Substitutions in a minibinder against NusB

The target is the transcription antitermination protein NusB from Staphylococcaceae.

Target sequence: MKRHEQRKKAFQLLFQTDKNVVELKEARFYEVYQTETFVKSVVDYYIHNQEKVNDEISRYLTGYTIERISKVERNILRLAVSELQSHGAPVKVVIDEAIKLAKNYGDKDSHRFVNGVLKNFAVQNEG

Starting binder, 65 residues: SDTPEDIIARGVKALLYKLRREGLSKEEAFAEARRIMREKLKGSPEALEILEFVINFFLVSGVIQ

All structures here are computer models, and all binding outcomes are predicted from them rather than measured.

Design 1. Do Arg10→His and Phe58→Met improve binding over the parent (the best binder so far, here the starting one)?

Prediction: No, a large regression. In the parent, binder Arg10 hydrogen-bonds to and packs against target Asn104, while binder Phe58 rests on target Tyr105. The variant cannot be placed reliably on the target. Histidine's shorter reach or the loss of the aromatic ring could be responsible.

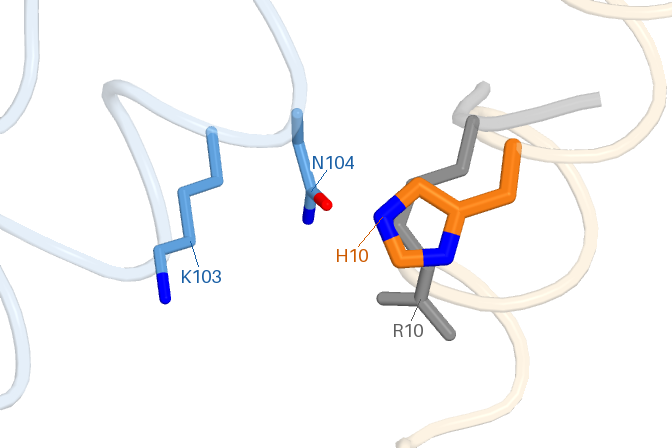
Arg10→His near target Lys103 and Asn104, with the old side chain gray, the new one orange and target residues blue. These views use one predicted model apiece and draw its polar contacts as dashes; a bond that most other predictions lack is treated as absent in the text.

Design 2. Are Lys13→Leu and Glu49→Gln likely to harm binding?

Prediction: Yes, likely very harmful, and the binding mode becomes uncertain. Binder Lys13 donates hydrogen bonds to the backbone of target Lys103 and Gly106, which leucine's side chain cannot do. Binder Glu49 forms a salt bridge with target Arg28, which needs the charge that glutamine lacks.

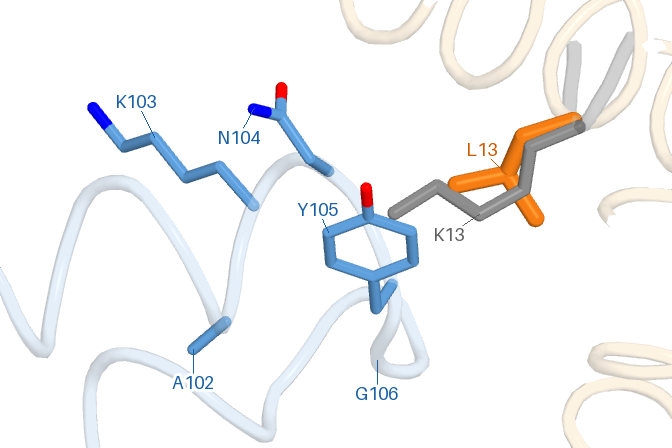
Lys13→Leu beside target residues Ala102 to Gly106.

Design 3. Do Met37→Tyr and Leu59→Lys strengthen, weaken or preserve binding?

Prediction: They strengthen it, by this estimate, and this design becomes the parent. Neither position, in binder helices 2 and 3 respectively, makes lasting contact with the target before or after. Binder Phe57 gains packing against target Gln12, so the effect may be indirect.

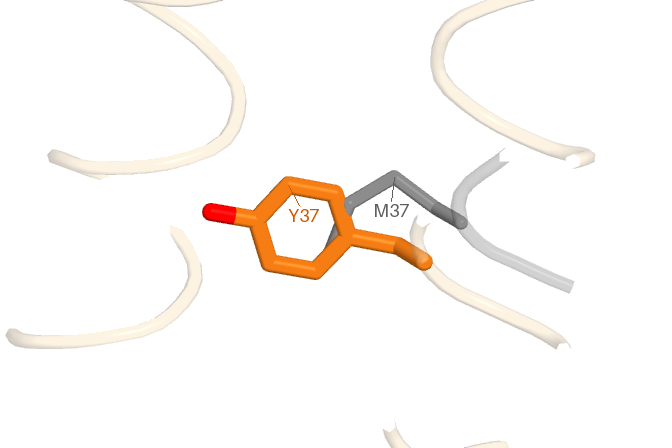
Met37→Tyr, with no target residue close enough to draw.

Design 4. Does the variant with Thr3→Asp and Lys26→Leu bind better?

Prediction: Yes, an improvement, and both substitutions carry forward. Binder Thr3, in the loop before helix 1, packs against target Glu5 and hydrogen-bonds to target Lys8. Aspartate instead packs against target His4 and forms a salt bridge with Lys8, which binder Glu5 now also lies against. Position 26 stays off the interface. The new charge pair is a plausible cause, though its effect is not isolated.

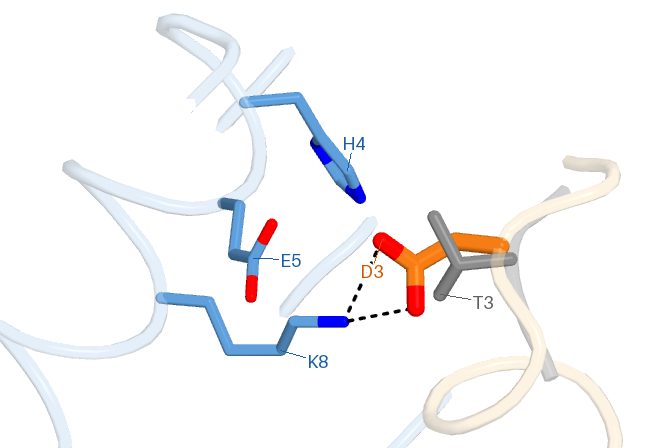
Thr3→Asp with target His4, Glu5 and Lys8.

Design 5. Should Pro4→Leu and Ala14→Glu be expected to hurt binding?

Prediction: No, likely beneficial, and this design is the new parent. Both positions lie in binder helix 1, and neither the old nor the new side chains steadily touch the target. The contacts do not explain the gain.

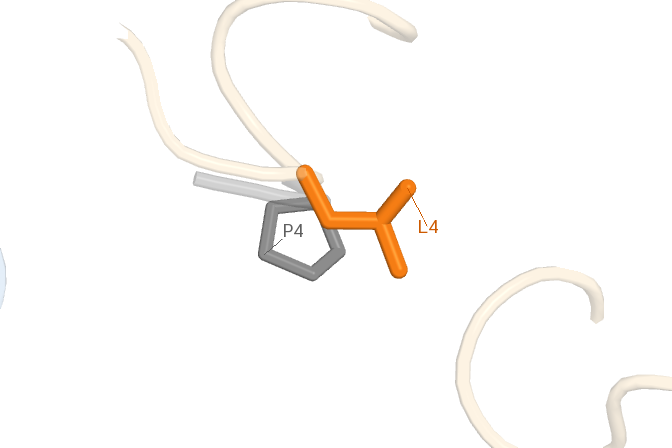
Pro4→Leu, with no target residue within drawing range.

Design 6. Is binding strengthened, weakened or preserved by Phe57→Ile and Ser61→Met?

Prediction: Greatly weakened, by this estimate, with no dependable model of the complex. From helix 3, binder Phe57 packs into a largely hydrophobic patch of target Phe11, Gln12, Phe15, Val72 and Tyr105. Binder Ser61 sits against the same Phe15. Isoleucine may fill the patch poorly, and methionine may crowd a spot that accommodates serine.

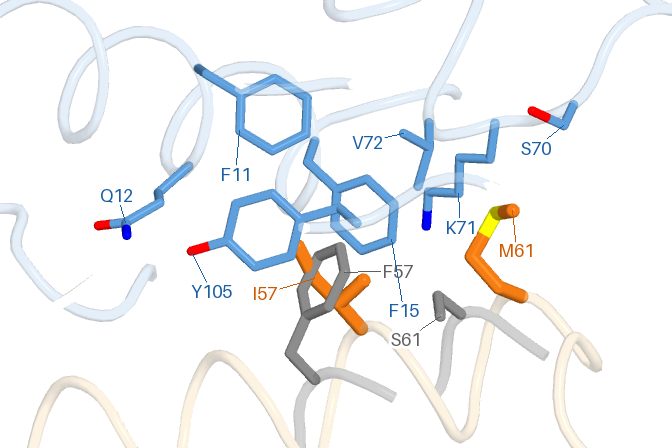
Phe57→Ile and Ser61→Met with target residues including Phe11, Phe15, Val72 and Tyr105.

Design 7. Do Ala9→Phe and Phe53→Glu represent an improvement in binding?

Prediction: No, a large regression, and the binder finds no convincing position. Binder Ala9 lies against target Asn104, where a ring may not fit. Binder Phe53 packs against target Gln12, Arg28 and Phe29. Glutamate could in principle pair with that arginine, but it gives up a broad nonpolar surface.

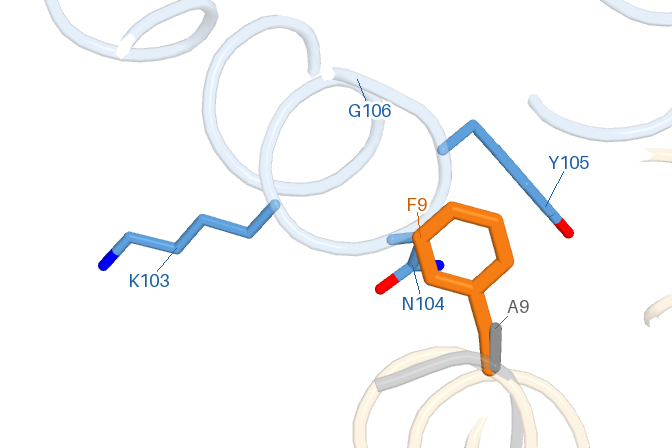
Ala9→Phe laid onto the parent's pose, near target Lys103, Asn104, Tyr105 and Gly106.

Design 8. Are Asp6→Lys and Val63→Ala likely to be harmful?

Prediction: Yes, likely very harmful, leaving the arrangement of the complex in doubt. Binder Asp6 packs against and hydrogen-bonds to target His4 and Asn104, and forms a salt bridge with target Lys8. Lysine would presumably turn that attraction into repulsion. Alanine also shortens the binder side chain that rests on target loop residues Gly106 and Asp107.

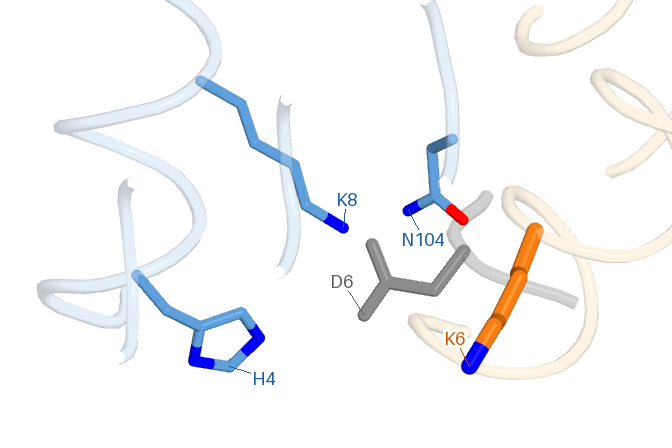
Asp6→Lys with target His4, Lys8 and Asn104.

Design 9. What is the best estimate for Arg10→His with Phe53→Lys: stronger, weaker or unchanged binding?

Prediction: Much weaker, with no trustworthy placement. In this parent, binder Arg10 lies along target Lys103 and Asn104 and hydrogen-bonds to the latter, a span histidine may not manage. Lysine at binder position 53 removes the ring and would bring positive charge near target Arg28.

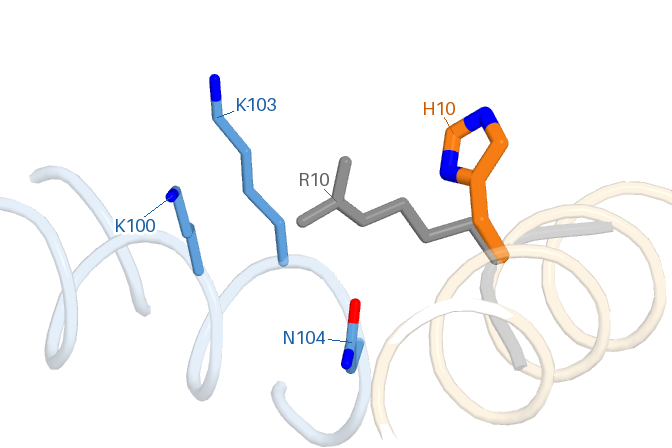
Arg10→His laid onto the parent's pose, near target Lys100, Lys103 and Asn104.

Design 10. Does combining Tyr17→Met with Phe53→Ile improve binding?

Prediction: No, a regression. Binder Ile53 keeps the packing against target Phe29 but loses Gln12 and Arg28, suggesting that it covers less surface than the ring. Binder Tyr17 only grazes target Gly106, Asp107 and Lys108, and methionine makes no lasting contact. Elsewhere, binder Ala9 gains target Tyr105, while binder Val63 loses target Asp107.

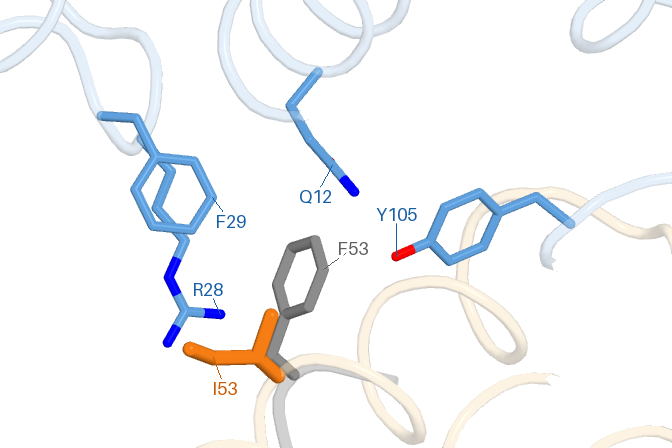
Phe53→Ile with target Gln12, Arg28, Phe29 and Tyr105.

Design 11. Is binding likely to suffer from Glu5→Gln and Lys13→Thr?

Prediction: Yes, likely severely, and no reliable binding mode emerges. In the parent, binder Glu5 forms salt bridges with target Lys8 and Lys9 and hydrogen-bonds to target Tyr105. Glutamine can still hydrogen-bond but has no charge. Threonine is probably too short to reach the target backbone that binder Lys13 engages.

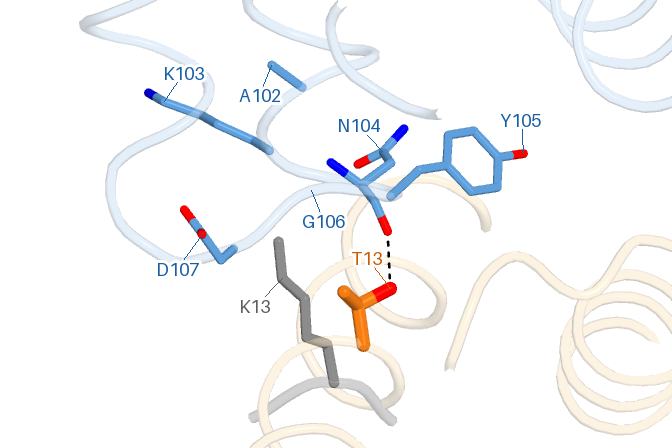
Lys13→Thr beside target residues Ala102 to Asp107.

Design 12. Would Asp6→Leu and Phe58→Met strengthen, weaken or preserve binding?

Prediction: They weaken it sharply, by this estimate, and the modelled placement is doubtful. Leucine is close to aspartate in shape, but its side chain can neither hydrogen-bond to target His4 and Asn104 nor pair with target Lys8. Methionine again replaces the binder ring that meets target Tyr105. Either loss could matter.

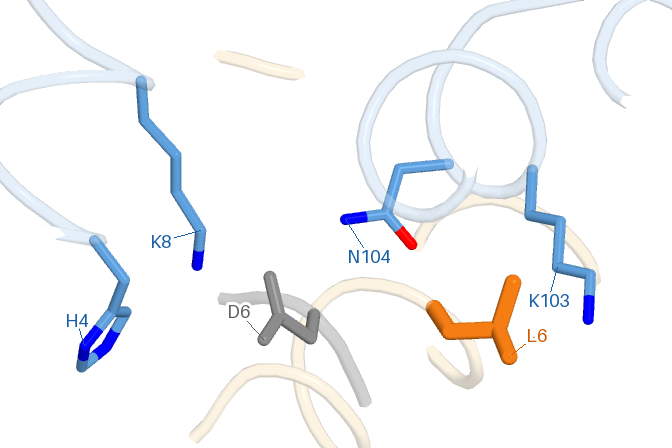
Asp6→Leu with target His4, Lys8, Lys103 and Asn104.

Design 13. Is the variant with Arg10→Ala and Phe53→Leu an improvement?

Prediction: No, a large regression, without a credible bound position. Alanine removes both the long chain and the hydrogen-bonding group that binder Arg10 presents to target Lys103 and Asn104. Leucine keeps binder position 53 hydrophobic, but may not cover target Gln12, Arg28 and Phe29 as the ring does.

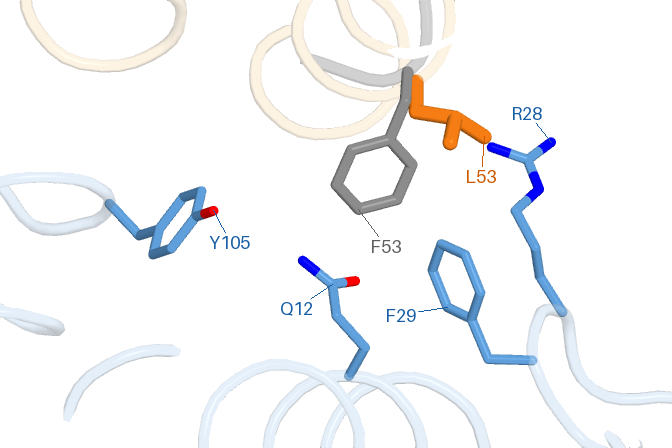
Phe53→Leu with target Gln12, Arg28, Phe29 and Tyr105.

Design 14. Are Arg10→Lys and Tyr17→Lys likely to damage binding?

Prediction: Yes, likely very damaging. Binder Lys10 only brushes target Asn104, losing arginine's hydrogen bond and packing, while binder Lys17 just reaches the like-charged target Lys108. Packing also disappears between binder Asp6 and target His4, and between binder Phe57 and target Gln12. Binder Ala9 shifts from target Asn104 to Tyr105. Positive charge alone seems not to reproduce arginine's contacts, though the substitution at position 17 may share the blame.

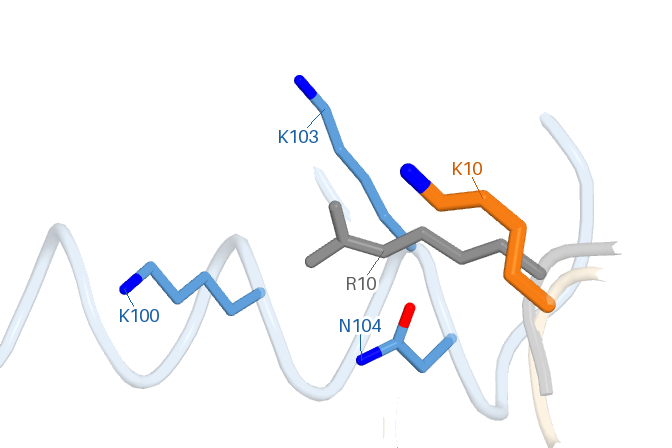
Arg10→Lys with target Lys100, Lys103 and Asn104.

Design 15. Do Asp6→Ser and Glu49→Gln leave binding stronger, weaker or the same?

Prediction: Weaker, by this estimate. Binder Ser6 keeps the hydrogen bond to target Asn104, but loses the packing, the bond to target His4 and the salt bridge to target Lys8. Binder Asp3 and Glu5 also come close to the like-charged target Glu5. Binder Glu49 only skims target Arg28 in this parent, as does glutamine, so position 6 is the likelier cause.

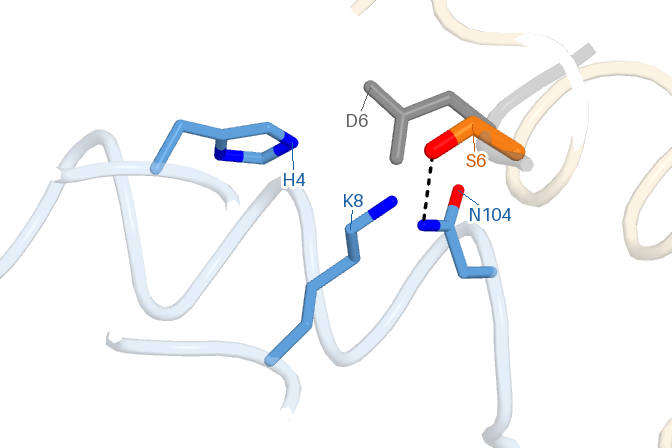
Asp6→Ser with target His4, Lys8 and Asn104.

Design 16. Do Arg10→Tyr and Phe58→Trp make for better binding?

Prediction: No, a large regression, and where the binder sits is unclear. Tyrosine can hydrogen-bond, but its rigid ring may not follow arginine's path along target Lys103 and Asn104. Tryptophan keeps binder position 58 aromatic, yet may be too bulky beside target Tyr105.

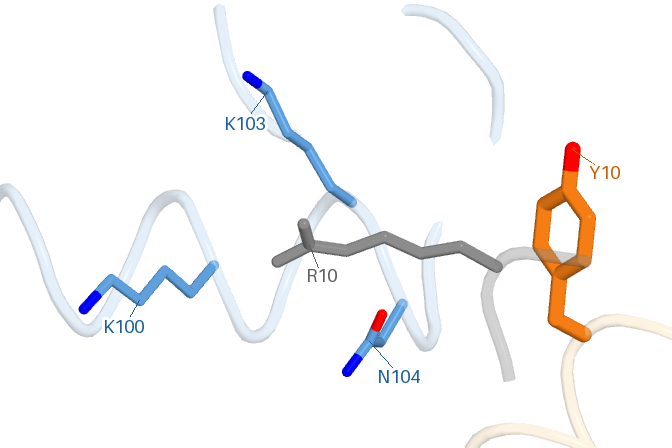
Arg10→Tyr with target Lys100, Lys103 and Asn104.

The best overall is design 5, which carries Thr3→Asp, Pro4→Leu, Ala14→Glu, Lys26→Leu, Met37→Tyr and Leu59→Lys. It is predicted to bind far better than the starting binder, and its interface is modelled with confidence.

Final binder: SDDLEDIIARGVKELLYKLRREGLSLEEAFAEARRIYREKLKGSPEALEILEFVINFFKVSGVIQ

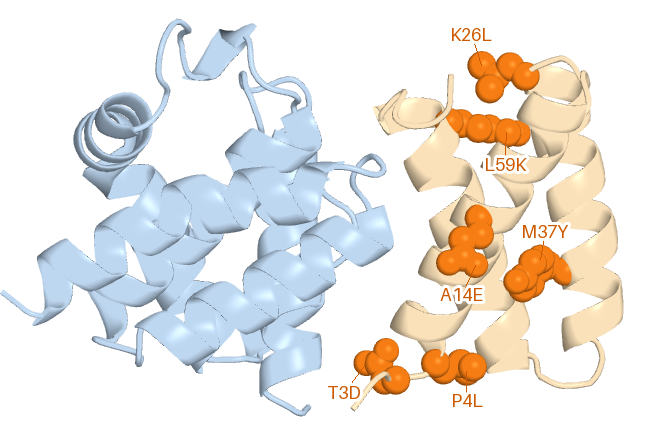
The final complex, with the target pale blue, the binder pale orange and side chains that differ from the start as orange spheres.

What does NusB want from a binder? Substitutions always come in pairs here, so the preferences at single positions are inferences. The predictions favor acidic side chains at binder positions 3, 5 and 6, facing target Lys8, with Glu5 also reaching target Lys9 and Asp6 linking target His4 and Asn104. They favor long hydrogen-bond donors further along helix 1: Arg10 for target Asn104, and Lys13 for the backbone of target Lys103 and Gly106.

On binder helix 3, they favor three phenylalanines: Phe53 against target Gln12, Arg28 and Phe29, Phe57 in the patch around target Phe11, Phe15, Val72 and Tyr105, and Phe58 against Tyr105. Small side chains appear to suit binder positions 9 and 61, and valine position 63.

The predictions argue against removing the acidic charges facing target Lys8, replacing binder Arg10 or Lys13, exchanging the three rings even for other hydrophobic groups, or adding bulk at the small positions. Every predicted gain comes with these core residues intact and with substitutions at the edge of the interface or away from it.